The target is an HTH crp-type domain-containing protein from Eubacteriales.

Target sequence: MLNIVSMKNISLTQKIEFTSKRTTREKLLAYLATEAKKSGSSHFCIPFNRQELADYLSVERSAMSAELSKLRDDGVLKFHKNQFDLL

Starting nanobody, numbered sequentially along the chain: QVQLVESGGGLVQVGGSLRLSCVVSGSTLIIIREGWYRQAPGKRREMVADILGETIIEYAGSVKGRFTISRDNAKKTSYLQMNNVKPEDTGVYYCRLLASGLYWGQGTQVTVSS

Structure prediction before any mutation:
């Protein structure tokens, strides 16, 4: 059940998502952004190990691990176990 | 393809004000994080102001209380309002976007004159 303001925002977001495919990188970043918002901080923990996260996002574990490494090497984020920092 | 275009840079007197704009074009993705960075001559690029999501705002200590970051979602534009500028605020200002990847604008020069 959505209020009018929520439906307007969801409609625009849904239209964008319907017209594009999400890559492993995009799924991972969207998830981490959501967790950061929930925690109110760019430093947070997630409730998944790597296999659980890959399953949750419906992506291959190896592809997700590679993307995490690329994001770290690019200075986008840091991580240790389930602890993340969006930089 | 995502592009960031800064504008509003230029010459400003010490104690004066300047407003920088960053227009995001080509984006079809959820914006995770948007911010402003600057690079003074001979210095490393440093964060000035940042918005995580739409509500979590962070400032460098050197600009807190003087600079304000804001966003107009309808115009896909972020703003950096620079008030009470100081000589150390001189540098190239870059907008930075985290979305499907990490994107940078080309930079806009801000020069604070005495």
């Amino acid at each position: 059940m959505l209020n009018i303001v929520s439906m307007k925002n969801i409609s625009l977001t849904q239209k964008i998502e319907f017209t594009s495919k999400r890559t492993t990188r995009e799924k991972l970043l969207a998830y981490l952004a959501t967790e950061a918002k929930k925690s109110g901080s760019s430093h947070f923990c997630i409730p998944f190990n790597r296999q659980e996260l890959a399953d949750y996002l419906s992506v291959e574990r190896s592809a997700m691990s590679a993307e995490l490494s690329k994001l770290r090497d690019d200075g986008v984020l840091k991580f240790h176990k389930n602890q993340f920092d969006l930089l | 393809q995502v592009q960031l275009v800064e504008s509003g840079g230029g010459l400003v007197q010490v104690g004066g004000s300047l407003r920088l704009s960053c227009v995001v074009s080509g984006s079809t993705l959820i914006i995770i994080r948007e911010g402003w960075y600057r690079q003074a001559p001979g210095k490393r690029r440093e964060m000035v102001a940042d918005i995580l999501g739409e509500t979590i705002i962070e400032y460098a200590g050197s600009v807190k209380g003087r600079f304000t970051i804001s966003r107009d979602n309808a115009k896909k534009t972020s703003y950096l309002q620079m008030n009470n500028v100081k000589p150390e605020d001189t540098g190239v200002y870059y907008c930075r976007l985290l979305a499907s990847g990490l994107y940078w604008g080309q930079g806009t020069q801000v020069t604070v004159s005495s």

All the structures and binding outcomes here are computed predictions; none is measured.

Problem: In which direction does R33→D/I56→L push the starting nanobody's predicted binding?

Solution: Downward. In the starting design, R33 in CDR1 hydrogen-bonds to the backbone of target L86, and I56 in CDR2 rests against target G40. The variant cannot be placed reliably on the target. Aspartate cannot donate a side-chain hydrogen bond as arginine does, a plausible cause, though this trial does not separate the substitutions. The starting design remains the template, the best design so far and the one on which the next trial builds.

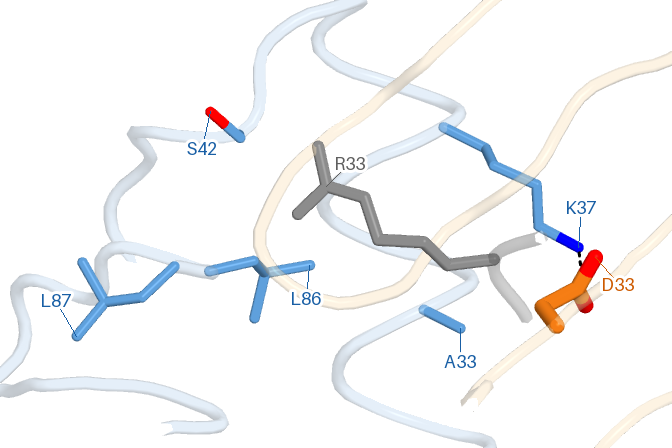
R33→D, with the old side chain in gray, the new one in orange, and target residues including S42, L86 and L87 in blue. Only one of the repeated predictions is pictured each time, with dashes for its possible hydrogen bonds; a bond that most other predictions lack is treated as absent in the text.

Problem: So if I introduce S100→D, does predicted binding go down?

Solution: No, it goes up. Both residues at this CDR3 position make a backbone hydrogen bond with target R25 and lie against target E26. Aspartate also brings a negative charge close to that glutamate, so the local contacts do not explain the gain. Elsewhere, binder L52 loses target A36, while binder R96 gains a hydrogen bond to the backbone of target L87, which may contribute. D100 joins the template.

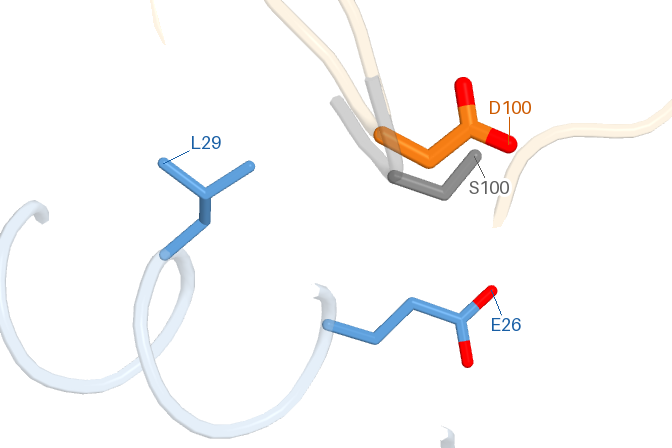
S100→D beside target E26 and L29.

Problem: Any binding penalty from L29→F/D100→N?

Solution: None is predicted, and no bonus either. Binder L29 touches target R22 in the current template, whereas phenylalanine finds no lasting partner. N100 only grazes target R25, E26 and L29, without the backbone hydrogen bond. Relief of charge repulsion may offset the lost contacts. The template is unchanged.

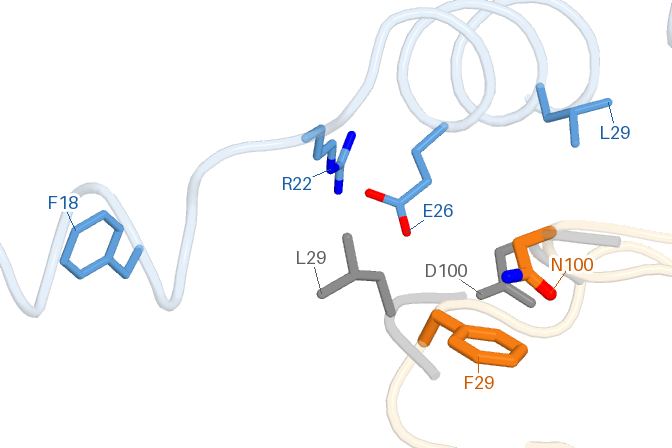
L29→F/D100→N with target F18, R22, E26 and L29.

Problem: How does the L98→I variant fare against the target compared with the template?

Solution: It is predicted to fare far worse. L98 in CDR3 sits against target V76, and with isoleucine no dependable binding arrangement emerges. The two side chains match in size and are both hydrophobic, so shape is the likely issue: isoleucine branches closer to the backbone. L98 stays.

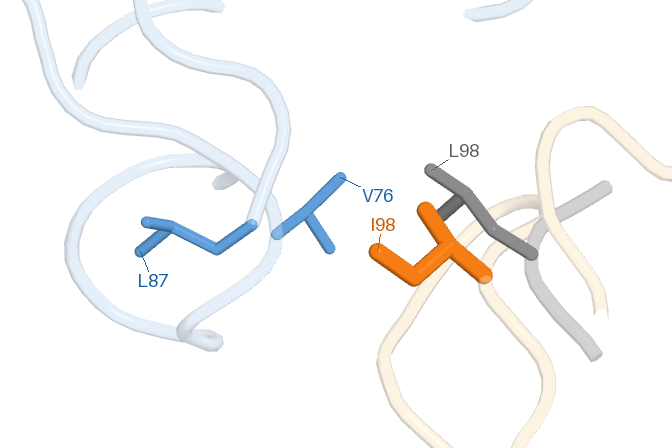
L98→I near target V76 and L87.

Problem: In which direction does R33→W push modelled binding?

Solution: Downward. The template's R33 hydrogen-bonds to the backbone of target L86 and L87, while the tryptophan variant's placement is uncertain. A rigid, neutral ring probably cannot stand in for a flexible, positively charged side chain reaching toward backbone oxygens. The template keeps R33.

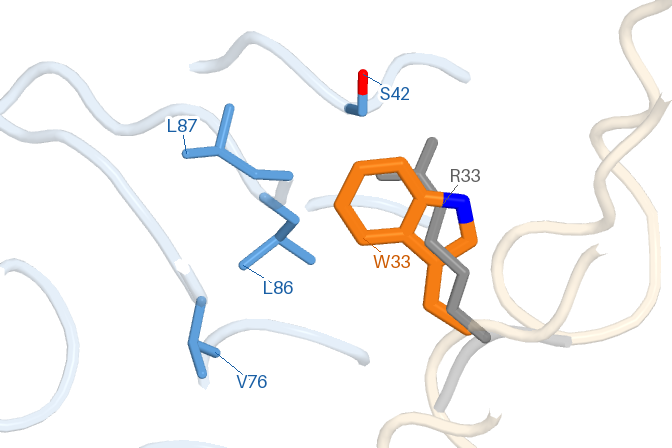
R33→W laid onto the template's pose, with target S42, V76, L86 and L87.

Problem: If I introduce R33→S/G53→L, does predicted binding go down?

Solution: Yes, it drops sharply. In the template, R33 bonds to target L86 and L87, and G53 in CDR2 just brushes target K37. The variant has no trustworthy pose. Serine is probably too short to replace arginine, but leucine's own effect cannot be read from this pair. Neither substitution is kept.

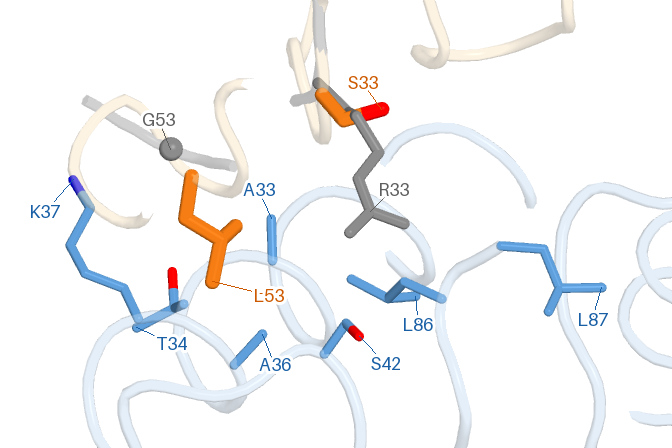
R33→S/G53→L overlaid on the template's pose, with target residues including A33, K37, L86 and L87.

Problem: Any binding penalty from R96→F?

Solution: Yes, a large predicted penalty. R96 in CDR3 hydrogen-bonds to the backbone of target L87, the last residue of the chain shown. With phenylalanine, the complex is no longer well defined. The ring has neither a charge nor a hydrogen-bond donor, which suggests that this polar link matters. R96 stays.

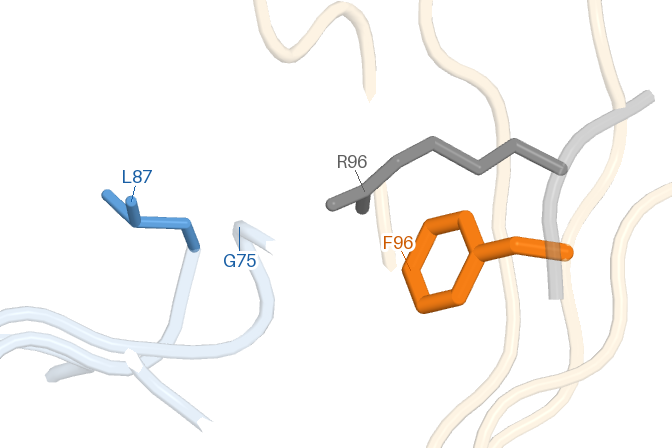
R96→F next to target G75 and L87.

Problem: Could you briefly describe how the I30→P variant fares compared with the template?

Solution: It fares about equally in the prediction. I30 in CDR1 leans on target A30, while proline makes no consistent contact. That isoleucine contact therefore seems dispensable, and the loop appears to tolerate proline's restricted backbone. The template retains I30.

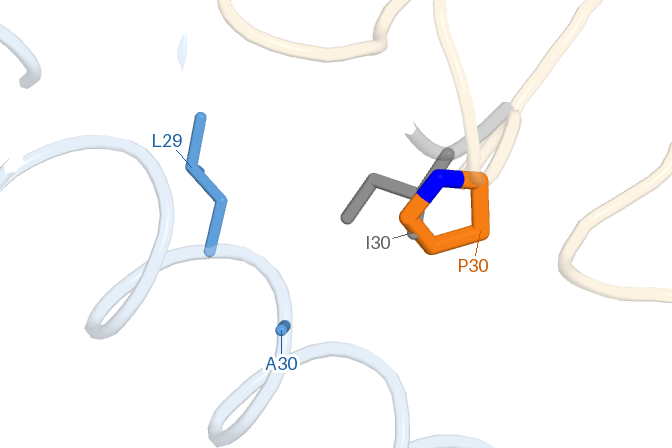
I30→P beside target L29 and A30.

Problem: In which direction does I30→V/G53→V push predicted binding?

Solution: Upward. V30 keeps the contact with target A30 and adds target L29. Where glycine only skims target K37, V53 settles against both A33 and K37 on that helix. Binder I32 trades target A33 for L86, binder L98 also reaches L86, and binder L52 gains target S41. Binder D100 no longer holds its charge close to target E26.

Compact hydrophobic side chains plausibly suit this alanine-rich helix face, though neither valine can take the credit alone. Both enter the template.

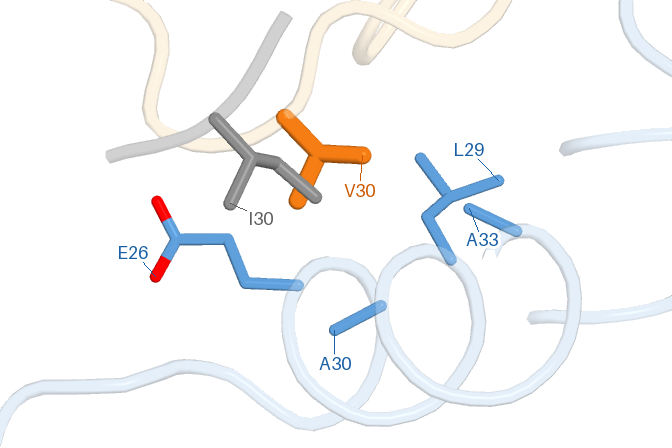
I30→V with target E26, L29, A30 and A33.

Problem: So if I introduce R33→F/D100→Y, does modelled binding go down?

Solution: Yes, it drops steeply. The template's R33 bonds to the backbone of target L86 and L87, and its D100 makes a backbone hydrogen bond with target R25. With both rings in place, no convincing pose is found. Losing arginine's donors is a likely cause, although bulky tyrosine may add a cost. The template stands.

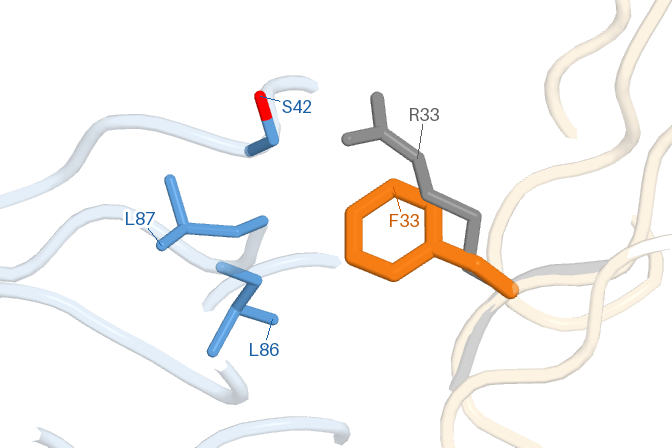
R33→F superimposed on the template's pose, near target S42, L86 and L87.

Problem: Any binding penalty from I32→S/R33→I?

Solution: Yes, a heavy one is predicted. Binder I32 lies against target L29 and L86, next to the hydrogen bonds made by binder R33. The variant's position on the target is unresolved. Serine removes hydrophobic surface and isoleucine removes donors, so either could be responsible. Neither is carried forward.

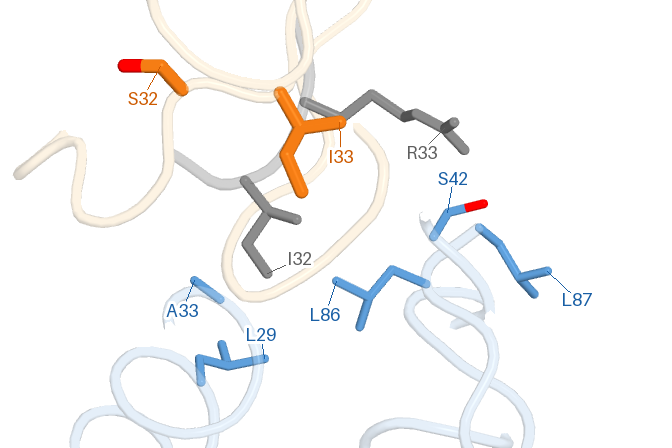
I32→S/R33→I laid onto the template's pose, with target L29, A33, S42, L86 and L87.

Problem: How, in short, does the L52→R variant fare compared with the template?

Solution: It is predicted to fare much worse. L52 in CDR2 nestles against target loop residues S41 and S42, and the arginine variant cannot be positioned with confidence. Although serines are polar, this spot may need leucine's compact fit and have little room for a long, charged side chain. L52 stays.

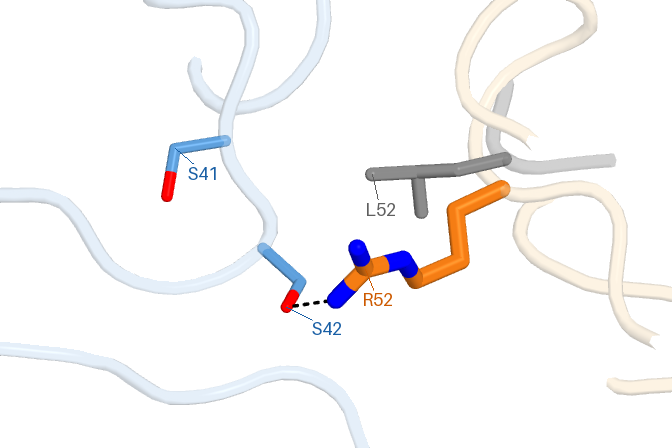
L52→R beside target S41 and S42.

Problem: In which direction does I32→L push computed binding?

Solution: Upward, by a wide margin. Isoleucine touches target L29 and L86, whereas leucine spans target A33 in the helix and L86 in the strand. Binder R33 also gains a hydrogen bond to target S42, and binder T55 meets target K37. Moving the branch point one carbon outward seems to improve the fit and let the neighbouring residues settle. L32 joins the template.

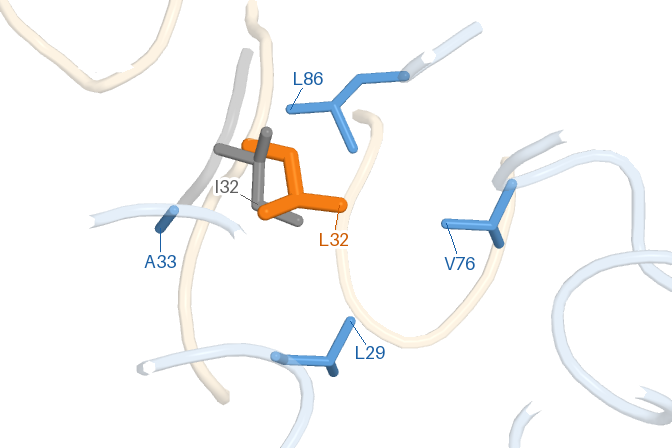
I32→L among target L29, A33, V76 and L86.

Problem: If I introduce R33→K/A99→S, does predicted binding go down?

Solution: No, it holds steady. Lysine lacks arginine's bond to target S42, but keeps the one to the L86 backbone and lies along target L86 and L87. Binder residue 99 has only glancing contact with target L29 and V76, whether alanine or serine. A long, positively charged donor therefore seems sufficient at binder position 33. The template keeps R33 and A99.

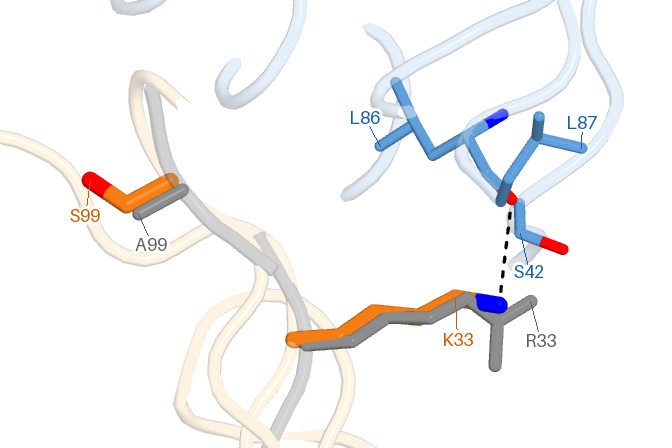
R33→K/A99→S with target S42, L86 and L87.

Problem: Any binding penalty from E54→G?

Solution: None in the prediction, and no bonus either. Neither glutamate nor glycine at this CDR2 position stays in contact with the target, which probably explains the indifference. A residue can sit in a binding loop without carrying the interface. E54 remains in the template.

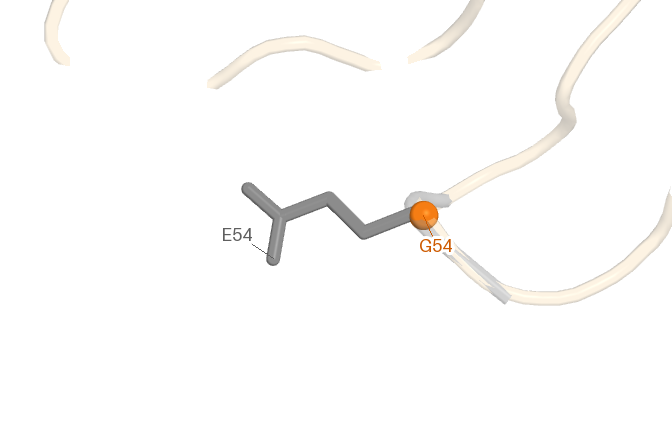
E54→G, with no target residue near enough to be drawn.

Problem: Could you say how L32→E/D100→N fares compared with the template?

Solution: It is predicted to fare far worse. In the template, L32 contacts target A33 and L86, and D100 makes its backbone hydrogen bond with target R25. The variant yields no reliable complex. Placing a charge between nonpolar side chains is the likelier problem, since D100→N appears earlier in a neutral pair, but neither substitution is tested alone. The template is unchanged.

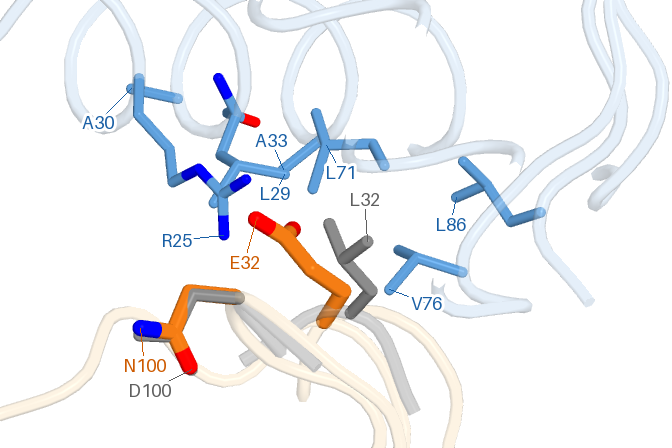
L32→E/D100→N overlaid on the template's pose, with target residues including R25, L29, A33 and L86.

Problem: In which direction does V53→W push predicted binding?

Solution: Downward, and a long way. V53 fits against target A33, A36 and K37. Tryptophan keeps A33 and K37 but loses A36, while binder V30 loses target L29 and binder T55 loses target K37. The large ring probably props the neighbouring residues away from the helix. V53 stays.

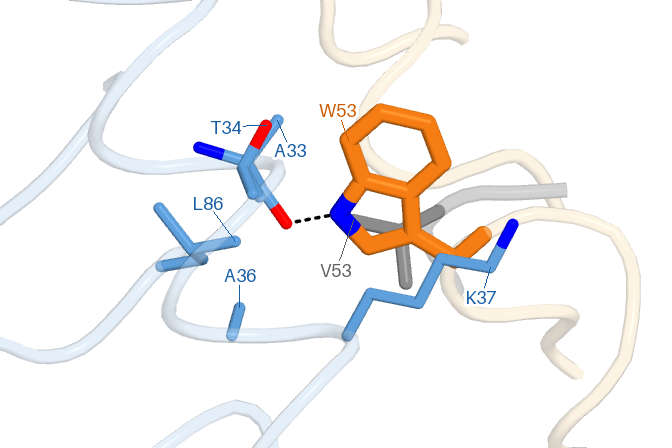
V53→W with target A33, T34, A36, K37 and L86.

Problem: So if I introduce L98→F, does modelled binding go down?

Solution: Yes, it drops greatly. Leucine touches target V76, L86 and L87, whereas phenylalanine meets target L29, L71 and V76. Binder L52 gains target L86, and binder L102 gains target V76. However, binder L32 loses target A33, binder R33 loses its bond to target S42, and binder T55 loses target K37. These are the very contacts that arrive with I32→L, so the ring may be making room for itself at their expense. The template keeps L98.

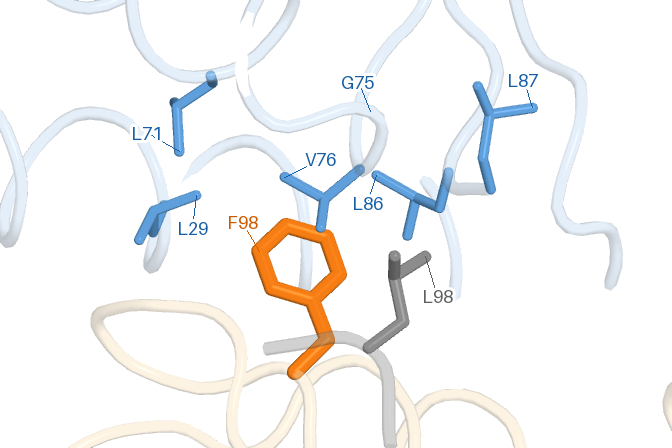
L98→F among target L29, L71, G75, V76, L86 and L87.

The best design overall carries I30→V/I32→L/G53→V/S100→D. It has a confidently modelled interface and is predicted to bind far better than the starting nanobody.

Final sequence: QVQLVESGGGLVQVGGSLRLSCVVSGSTLVILREGWYRQAPGKRREMVADILVETIIEYAGSVKGRFTISRDNAKKTSYLQMNNVKPEDTGVYYCRLLADGLYWGQGTQVTVSS

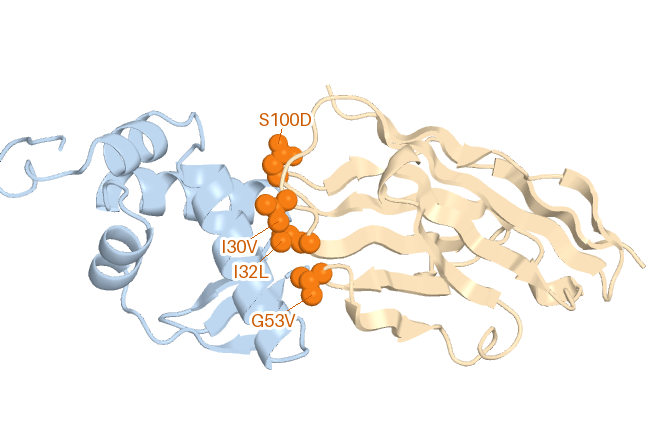
The whole final complex, with the target in pale blue, the binder in pale orange, and side chains that differ from the start as orange spheres.

What, then, does this target want from a binder? The predictions favor closely fitted aliphatic side chains with positively charged hydrogen-bond donors alongside. Leucine is preferred at binder position 32, bridging target A33 and L86, and at 98, against target V76, L86 and L87. Even isoleucine does far worse at either. Binder L52 suits the target's S41 and S42 loop, and valines at binder positions 30 and 53 are favored as a pair along the target helix from L29 to K37.

For the backbone of target L86 and L87, the predictions favor arginine at binder position 96 and arginine or lysine at 33. Aspartate is preferred to serine at binder position 100, beside target R25, for reasons the contacts leave unclear, while position 54 tolerates losing its side chain. The predictions argue against aromatic rings at binder positions 33, 53, 96 and 98, against arginine at 52 and, less certainly, against polar or acidic residues at 32.